Q: The target is a tail assembly chaperone, and the binder is an 84-residue minibinder.

Target sequence: MALEKFHWRLKGAPKTKEIILPRFGQIPGGIFRKLRKADELEQFYGLLETLLEKKMCTEKALELIDELTLEQQMDLMLAWQKDSEMEGGGPES

Starting binder: SLEEVKRRARELDPGLRAVSERRRGDRLEVLFELPEANAVPARDERGRRILRPSLLFFAKALHVANEIARERGLAEALVGFVPQ

Where does the binder sit?

A: On a largely helical site, where target F24, F32 and F44 offer a hydrophobic surface alongside polar residues such as E40, Q43 and Q81, and a loop carrying E85 and M86. All structures and effects on binding here are computed by a model, not measured.

Q: The first candidate is L78Y. What does that leucine touch, and how does the edit fare?

A: Binder L78, in strand 5, rests against target S84, E85 and M86. The edit is predicted to be neutral, so the starting design remains the running best. Tyrosine keeps those contacts and adds a hydrogen bond to target R23, but binder E45 loses its salt bridge to target K82, perhaps offsetting the gain.

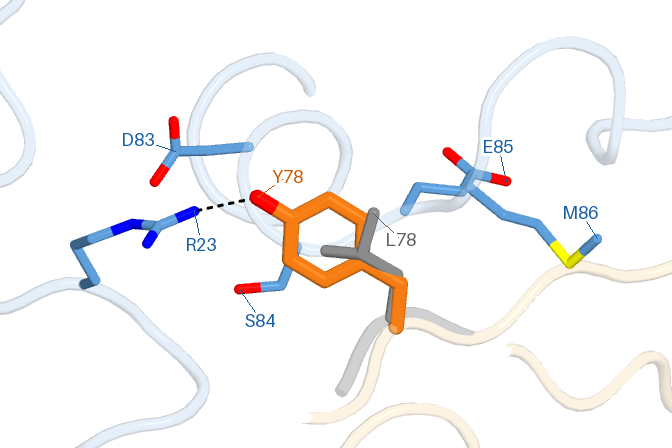
L78Y near target R23 and S84 to M86, with the old side chain gray, the new one orange and target residues blue. These views use one predicted model apiece and draw its polar contacts as dashes; the text counts only contacts that most of the models share.

Q: What about H63Y, where the helix 2 histidine lies against target G29?

A: The prediction is neutral, and the edit is dropped. Tyrosine meets the same glycine, so one ring seems to serve about as well as the other, although binder N66 loses its hydrogen bond to the target G25 backbone.

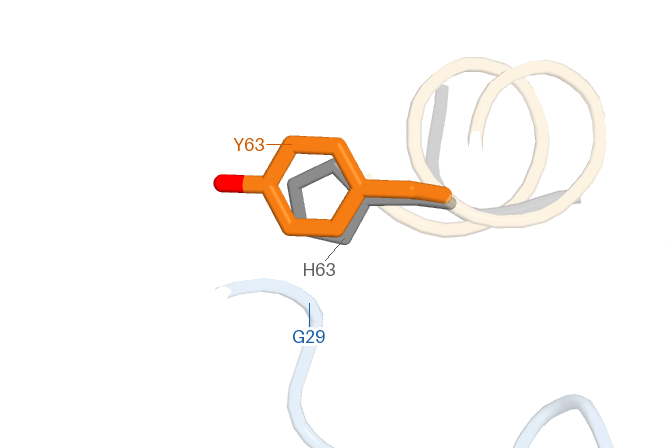
H63Y beside target G29.

Q: Suppose L31F, V40P and L78Y come together?

A: Binder L31 in strand 2 grazes target M86, V40 in strand 3 grazes target E40, and binder L78 lies along target S84 to M86. This candidate is predicted to be strongly deleterious, with no reliable placement on the target. Proline lacks a backbone NH and may disrupt the strand, but its effect cannot be separated from the others.

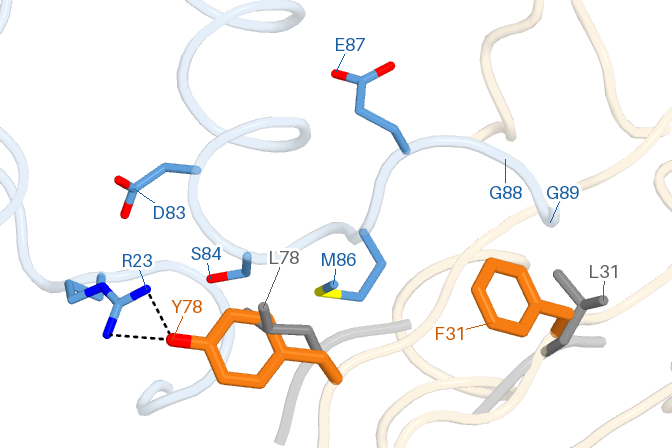
L78Y and L31F with target R23, S84, M86 and G89.

Q: And F81W, at a strand 5 position without any consistent target contact?

A: It is predicted to be beneficial and becomes the running best. Tryptophan just reaches target E85, while the salt bridge from binder E45 to target K82 disappears. The larger ring may fill space at the interface edge, though so light a contact explains little.

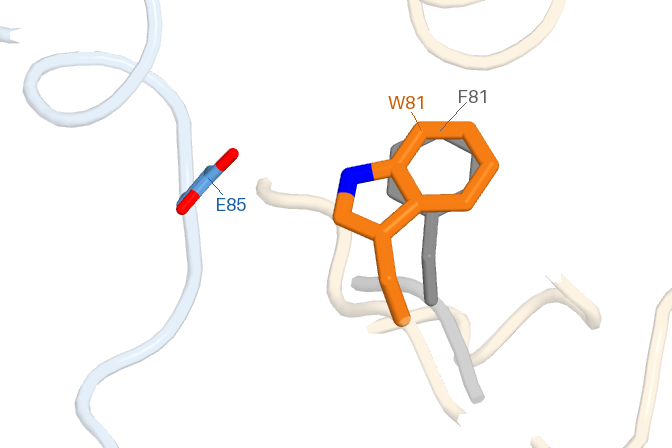
F81W beside target E85.

Q: With W81 in place, what do R22M, R52H and L55M do?

A: Binder R22 in strand 1 brushes target P91 and E92. R52 in strand 4 forms a salt bridge with target E40 and lies across target M77 and L78. L55 in helix 2 nestles among target F24, E40, Q43, F44, M77 and Q81. The combination is predicted to be deleterious and is not kept.

Binder M22 makes no lasting contact, H52 trades the E40 bridge for a hydrogen bond to target E85, and M55 loses target F44 and M77. Poorer charge pairing and looser packing could both contribute.

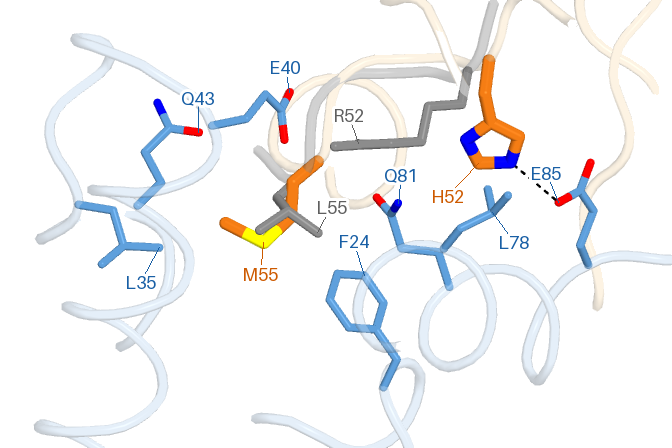
L55M and R52H among target F24, E40, Q43, L78, Q81 and E85.

Q: How about P53V, L55E and F58I?

A: The backbone of binder P53, in strand 4, hydrogen-bonds to target Q81. L55 sits against target F24 and F44, and F58 in helix 2 contacts target F24, Q81, S84 and E85. The predicted effect is strongly deleterious, and no dependable complex emerges. Burying a carboxylate beside phenylalanines is probably costly, but any of these edits could contribute.

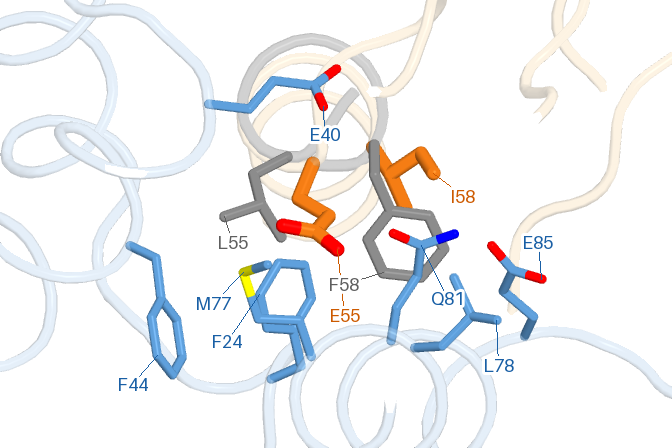
L55E and F58I with target F24, E40, F44, Q81 and E85.

Q: What if L78K replaces the binder leucine lying along target S84 to M86?

A: That is predicted to be neutral, leaving the running best unchanged. Lysine covers the same residues, presumably with its hydrocarbon stem, while binder E76 loses its salt bridge to target R23. The position appears to accept quite different side chains.

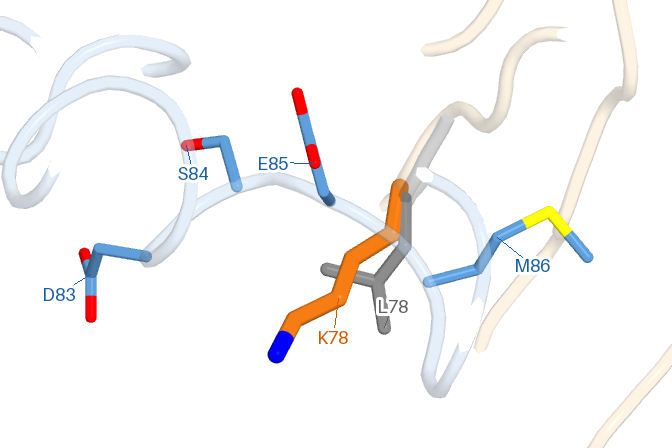
L78K alongside target D83 to M86.

Q: Binder L62, in helix 2, touches target F24, G25 and S84. What comes of L62Q?

A: The edit is predicted to be strongly beneficial and joins F81W in the running best. Glutamine retains only the G25 contact. Binder L55 also loses target M77, E76 loses its bridge to target R23, and V79 loses a backbone hydrogen bond with target S84. A polar side chain might suit a partly exposed spot, but the contacts do not explain the gain.

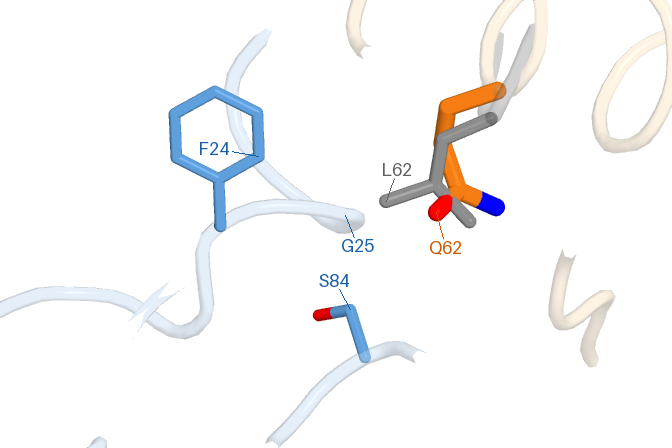
L62Q near target F24, G25 and S84.

Q: And P53S, at the proline whose backbone bonds to target Q81?

A: Serine is predicted to be deleterious, so proline stays. The hydrogen bond survives, which suggests that proline contributes something else, perhaps by restricting the backbone just ahead of helix 2.

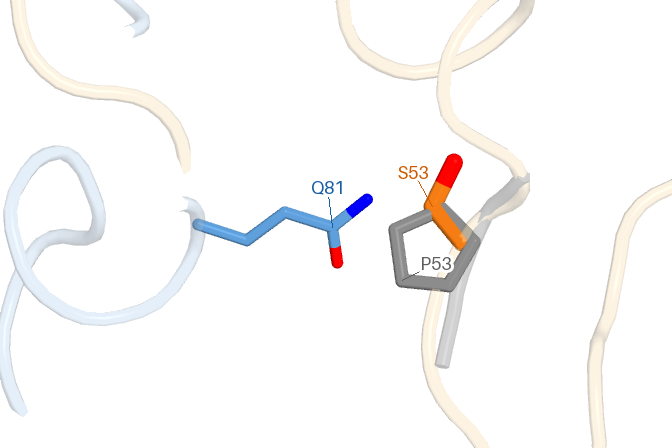
P53S beside target Q81.

Q: What happens with L31M, F58I and L78A?

A: Binder L31 now touches target G90, F58 lies against target F24, Q81, S84 and E85, and binder L78 covers target S84 to M86. Together the edits are predicted to be strongly deleterious, leaving the binder's position uncertain. Shrinking two side chains that share a target patch may remove too much packing, though no edit is isolated.

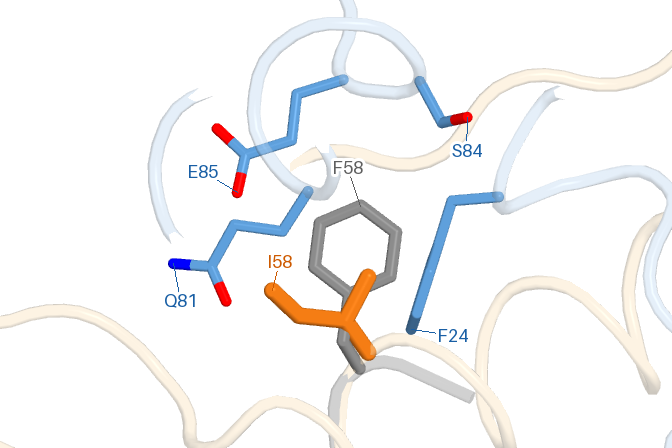
F58I among target F24, Q81, S84 and E85.

Q: Binder V79, in strand 5, pairs backbone to backbone with target M86. How does V79L do?

A: It comes out neutral in the prediction and is set aside. Leucine keeps that hydrogen bond and restores the one with target S84, and binder E76 regains target R23. Because the pairing uses the main chain, the choice between these side chains may matter little.

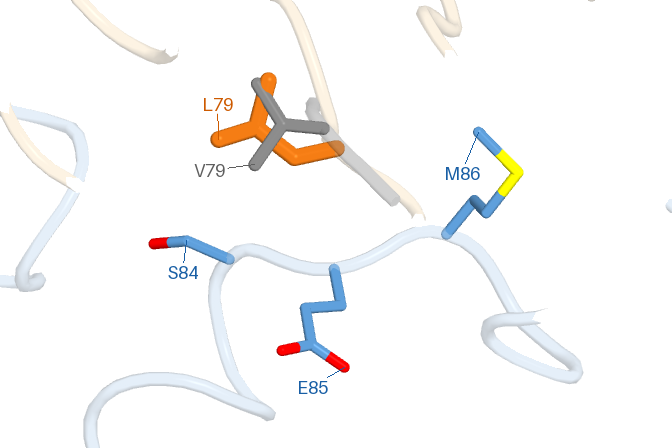
V79L alongside target S84, E85 and M86.

Q: What about L55K, where leucine sits among target F24, E40, Q43, F44 and Q81?

A: This candidate is predicted to be strongly deleterious. Lysine forms a salt bridge with target E40 and touches F24, F32, Q43 and M77, but loses F44 and Q81. Meanwhile binder R52 switches from target E40 to E85, and binder I50 loses target L78. The likely problem is a charge in a hydrophobic pocket that also competes for the arginine's partner.

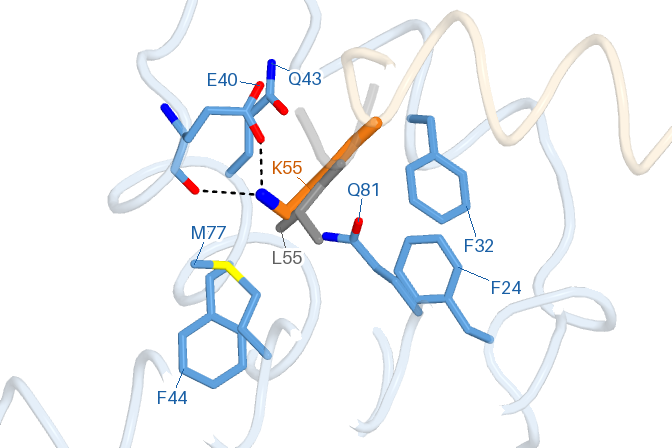
L55K among target F24, F32, E40, Q43, F44 and M77.

Q: Binder R52 bridges to target E40 and lies across target M77 and L78. What does R52V do?

A: A strongly deleterious effect is predicted, and the model cannot settle on a bound arrangement. Arginine offers a charged tip for the glutamate and a long stem for the hydrophobic residues. Valine has no charge and probably too little reach.

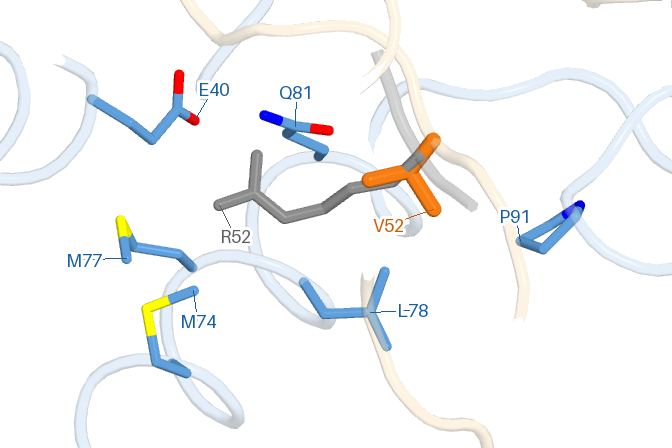
R52V near target E40, M74, M77 and L78.

Q: How do L56Y, L78Y and V79L fare together?

A: Binder L56, in helix 2, currently makes just a backbone hydrogen bond to target Q43. Binder L78 lies along target S84 to M86, and V79 pairs with the M86 backbone. The set is predicted to be beneficial, and all three edits enter the running best.

Y56 keeps its backbone bond and spreads over target F32, R33 and R36. Y78 adds a hydrogen bond to target R23, and L79 pairs with both target S84 and M86. An aromatic ring suits phenylalanine and arginine neighbours, and the other two edits are each predicted neutral in earlier designs. Still, L56Y never appears alone, so the credit belongs to the combination.

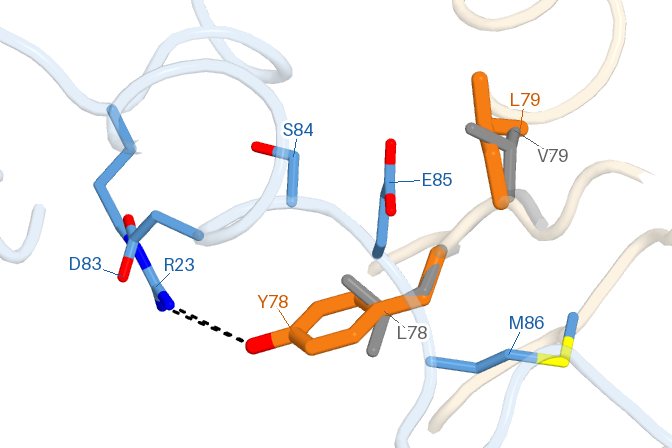
L78Y and V79L with target R23 and S84 to M86.

Q: What about L31R, I50L and R52E?

A: Binder L31 skims target M86 and G89, I50 in strand 4 rests on target L78, and R52 bridges to target E40. These edits are predicted to be strongly deleterious, with no trustworthy complex to inspect. Glutamate at binder position 52 would plausibly repel target E40, although the other edits may add to the loss.

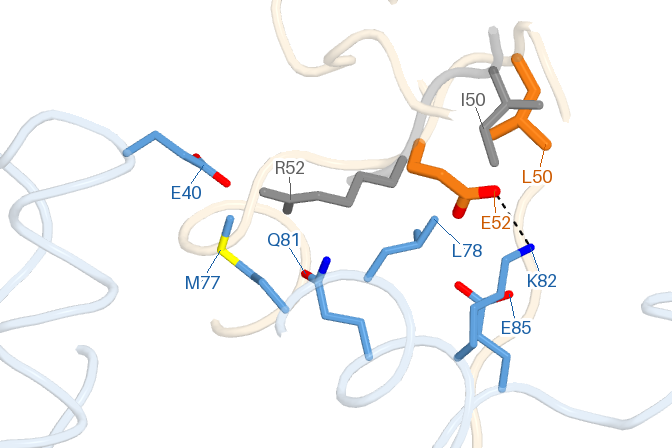
R52E and I50L near target E40, M77 and L78.

Q: And R52F, replacing the arginine that meets target E40, M77 and L78?

A: Phenylalanine is predicted to be strongly deleterious, and the binder has no clear placement. As with valine, the inference is that hydrophobic surface cannot replace a long, positively charged side chain, even when it is bulky.

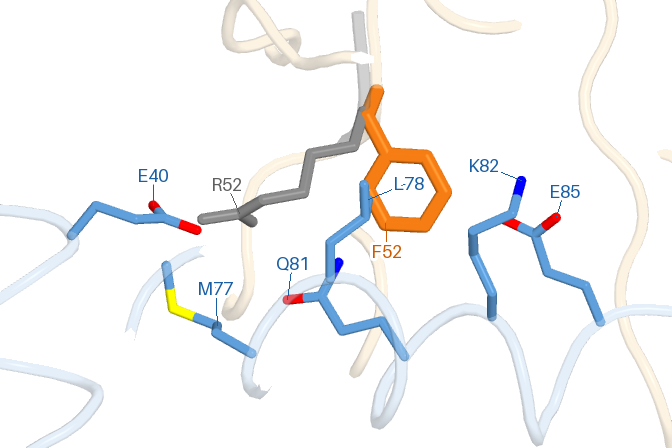
R52F near target E40, M77, L78 and Q81.

Q: What do R43P, R52V and A59G do?

A: Binder R43, in strand 3, forms salt bridges with target E71 and D75. R52 pairs with target E40, and A59 in helix 2 touches target F32. The prediction is strongly deleterious, without a credible bound structure, so the running best stands. R52V alone has a similar effect in an earlier design and may suffice here, leaving the costs of proline and glycine unknown.

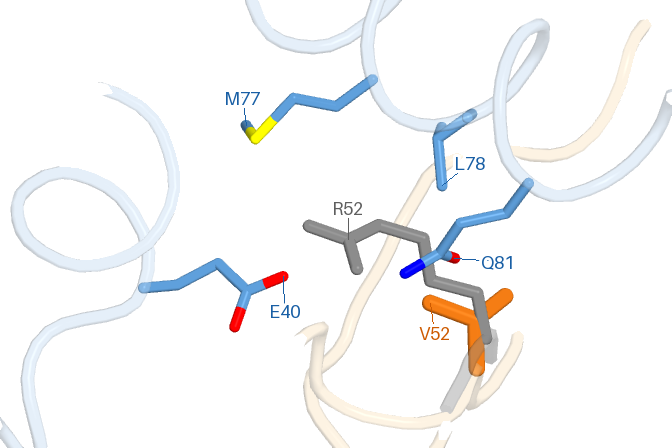
R52V with target E40, M77, L78 and Q81.

Q: Which design is best overall?

A: The one carrying L56Y, L62Q, L78Y, V79L and F81W. Together these are predicted to be strongly beneficial relative to the start, and the interface is modelled with confidence.

Final binder: SLEEVKRRARELDPGLRAVSERRRGDRLEVLFELPEANAVPARDERGRRILRPSLYFFAKAQHVANEIARERGLAEAYLGWVPQ

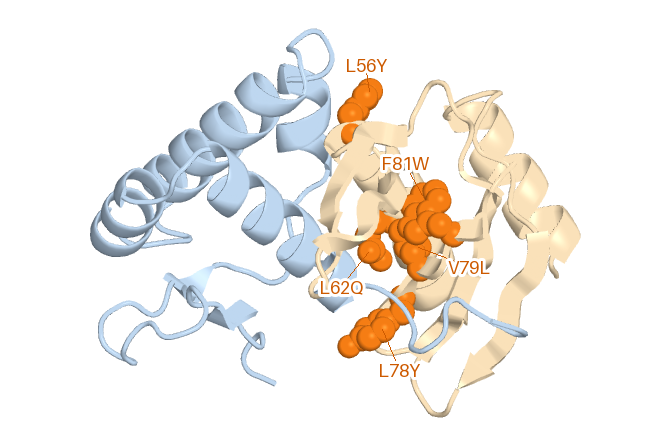
The final complex, with the target pale blue, the binder pale orange and side chains that differ from the start as orange spheres.

Q: So what does this target want from a binder?

A: The predictions favor arginine at binder position 52, reaching target E40 across M77 and L78, and leucine at 55, against target F24 and F44. They also prefer proline to serine at 53, glutamine to leucine at 62, and tryptophan to phenylalanine at 81.

Other modelled contacts have support only from combined edits: binder F58 on target F24, Y56 on target F32, R33 and R36, and R43 with target E71 and D75. Binder positions 78 and 79 follow target S84 to M86 and tolerate some variety, with packing and backbone pairing preserved.

The predictions argue against a charge at binder position 55, losing the arginine at 52 and, less certainly, shrinking F58 or putting proline into strand 3.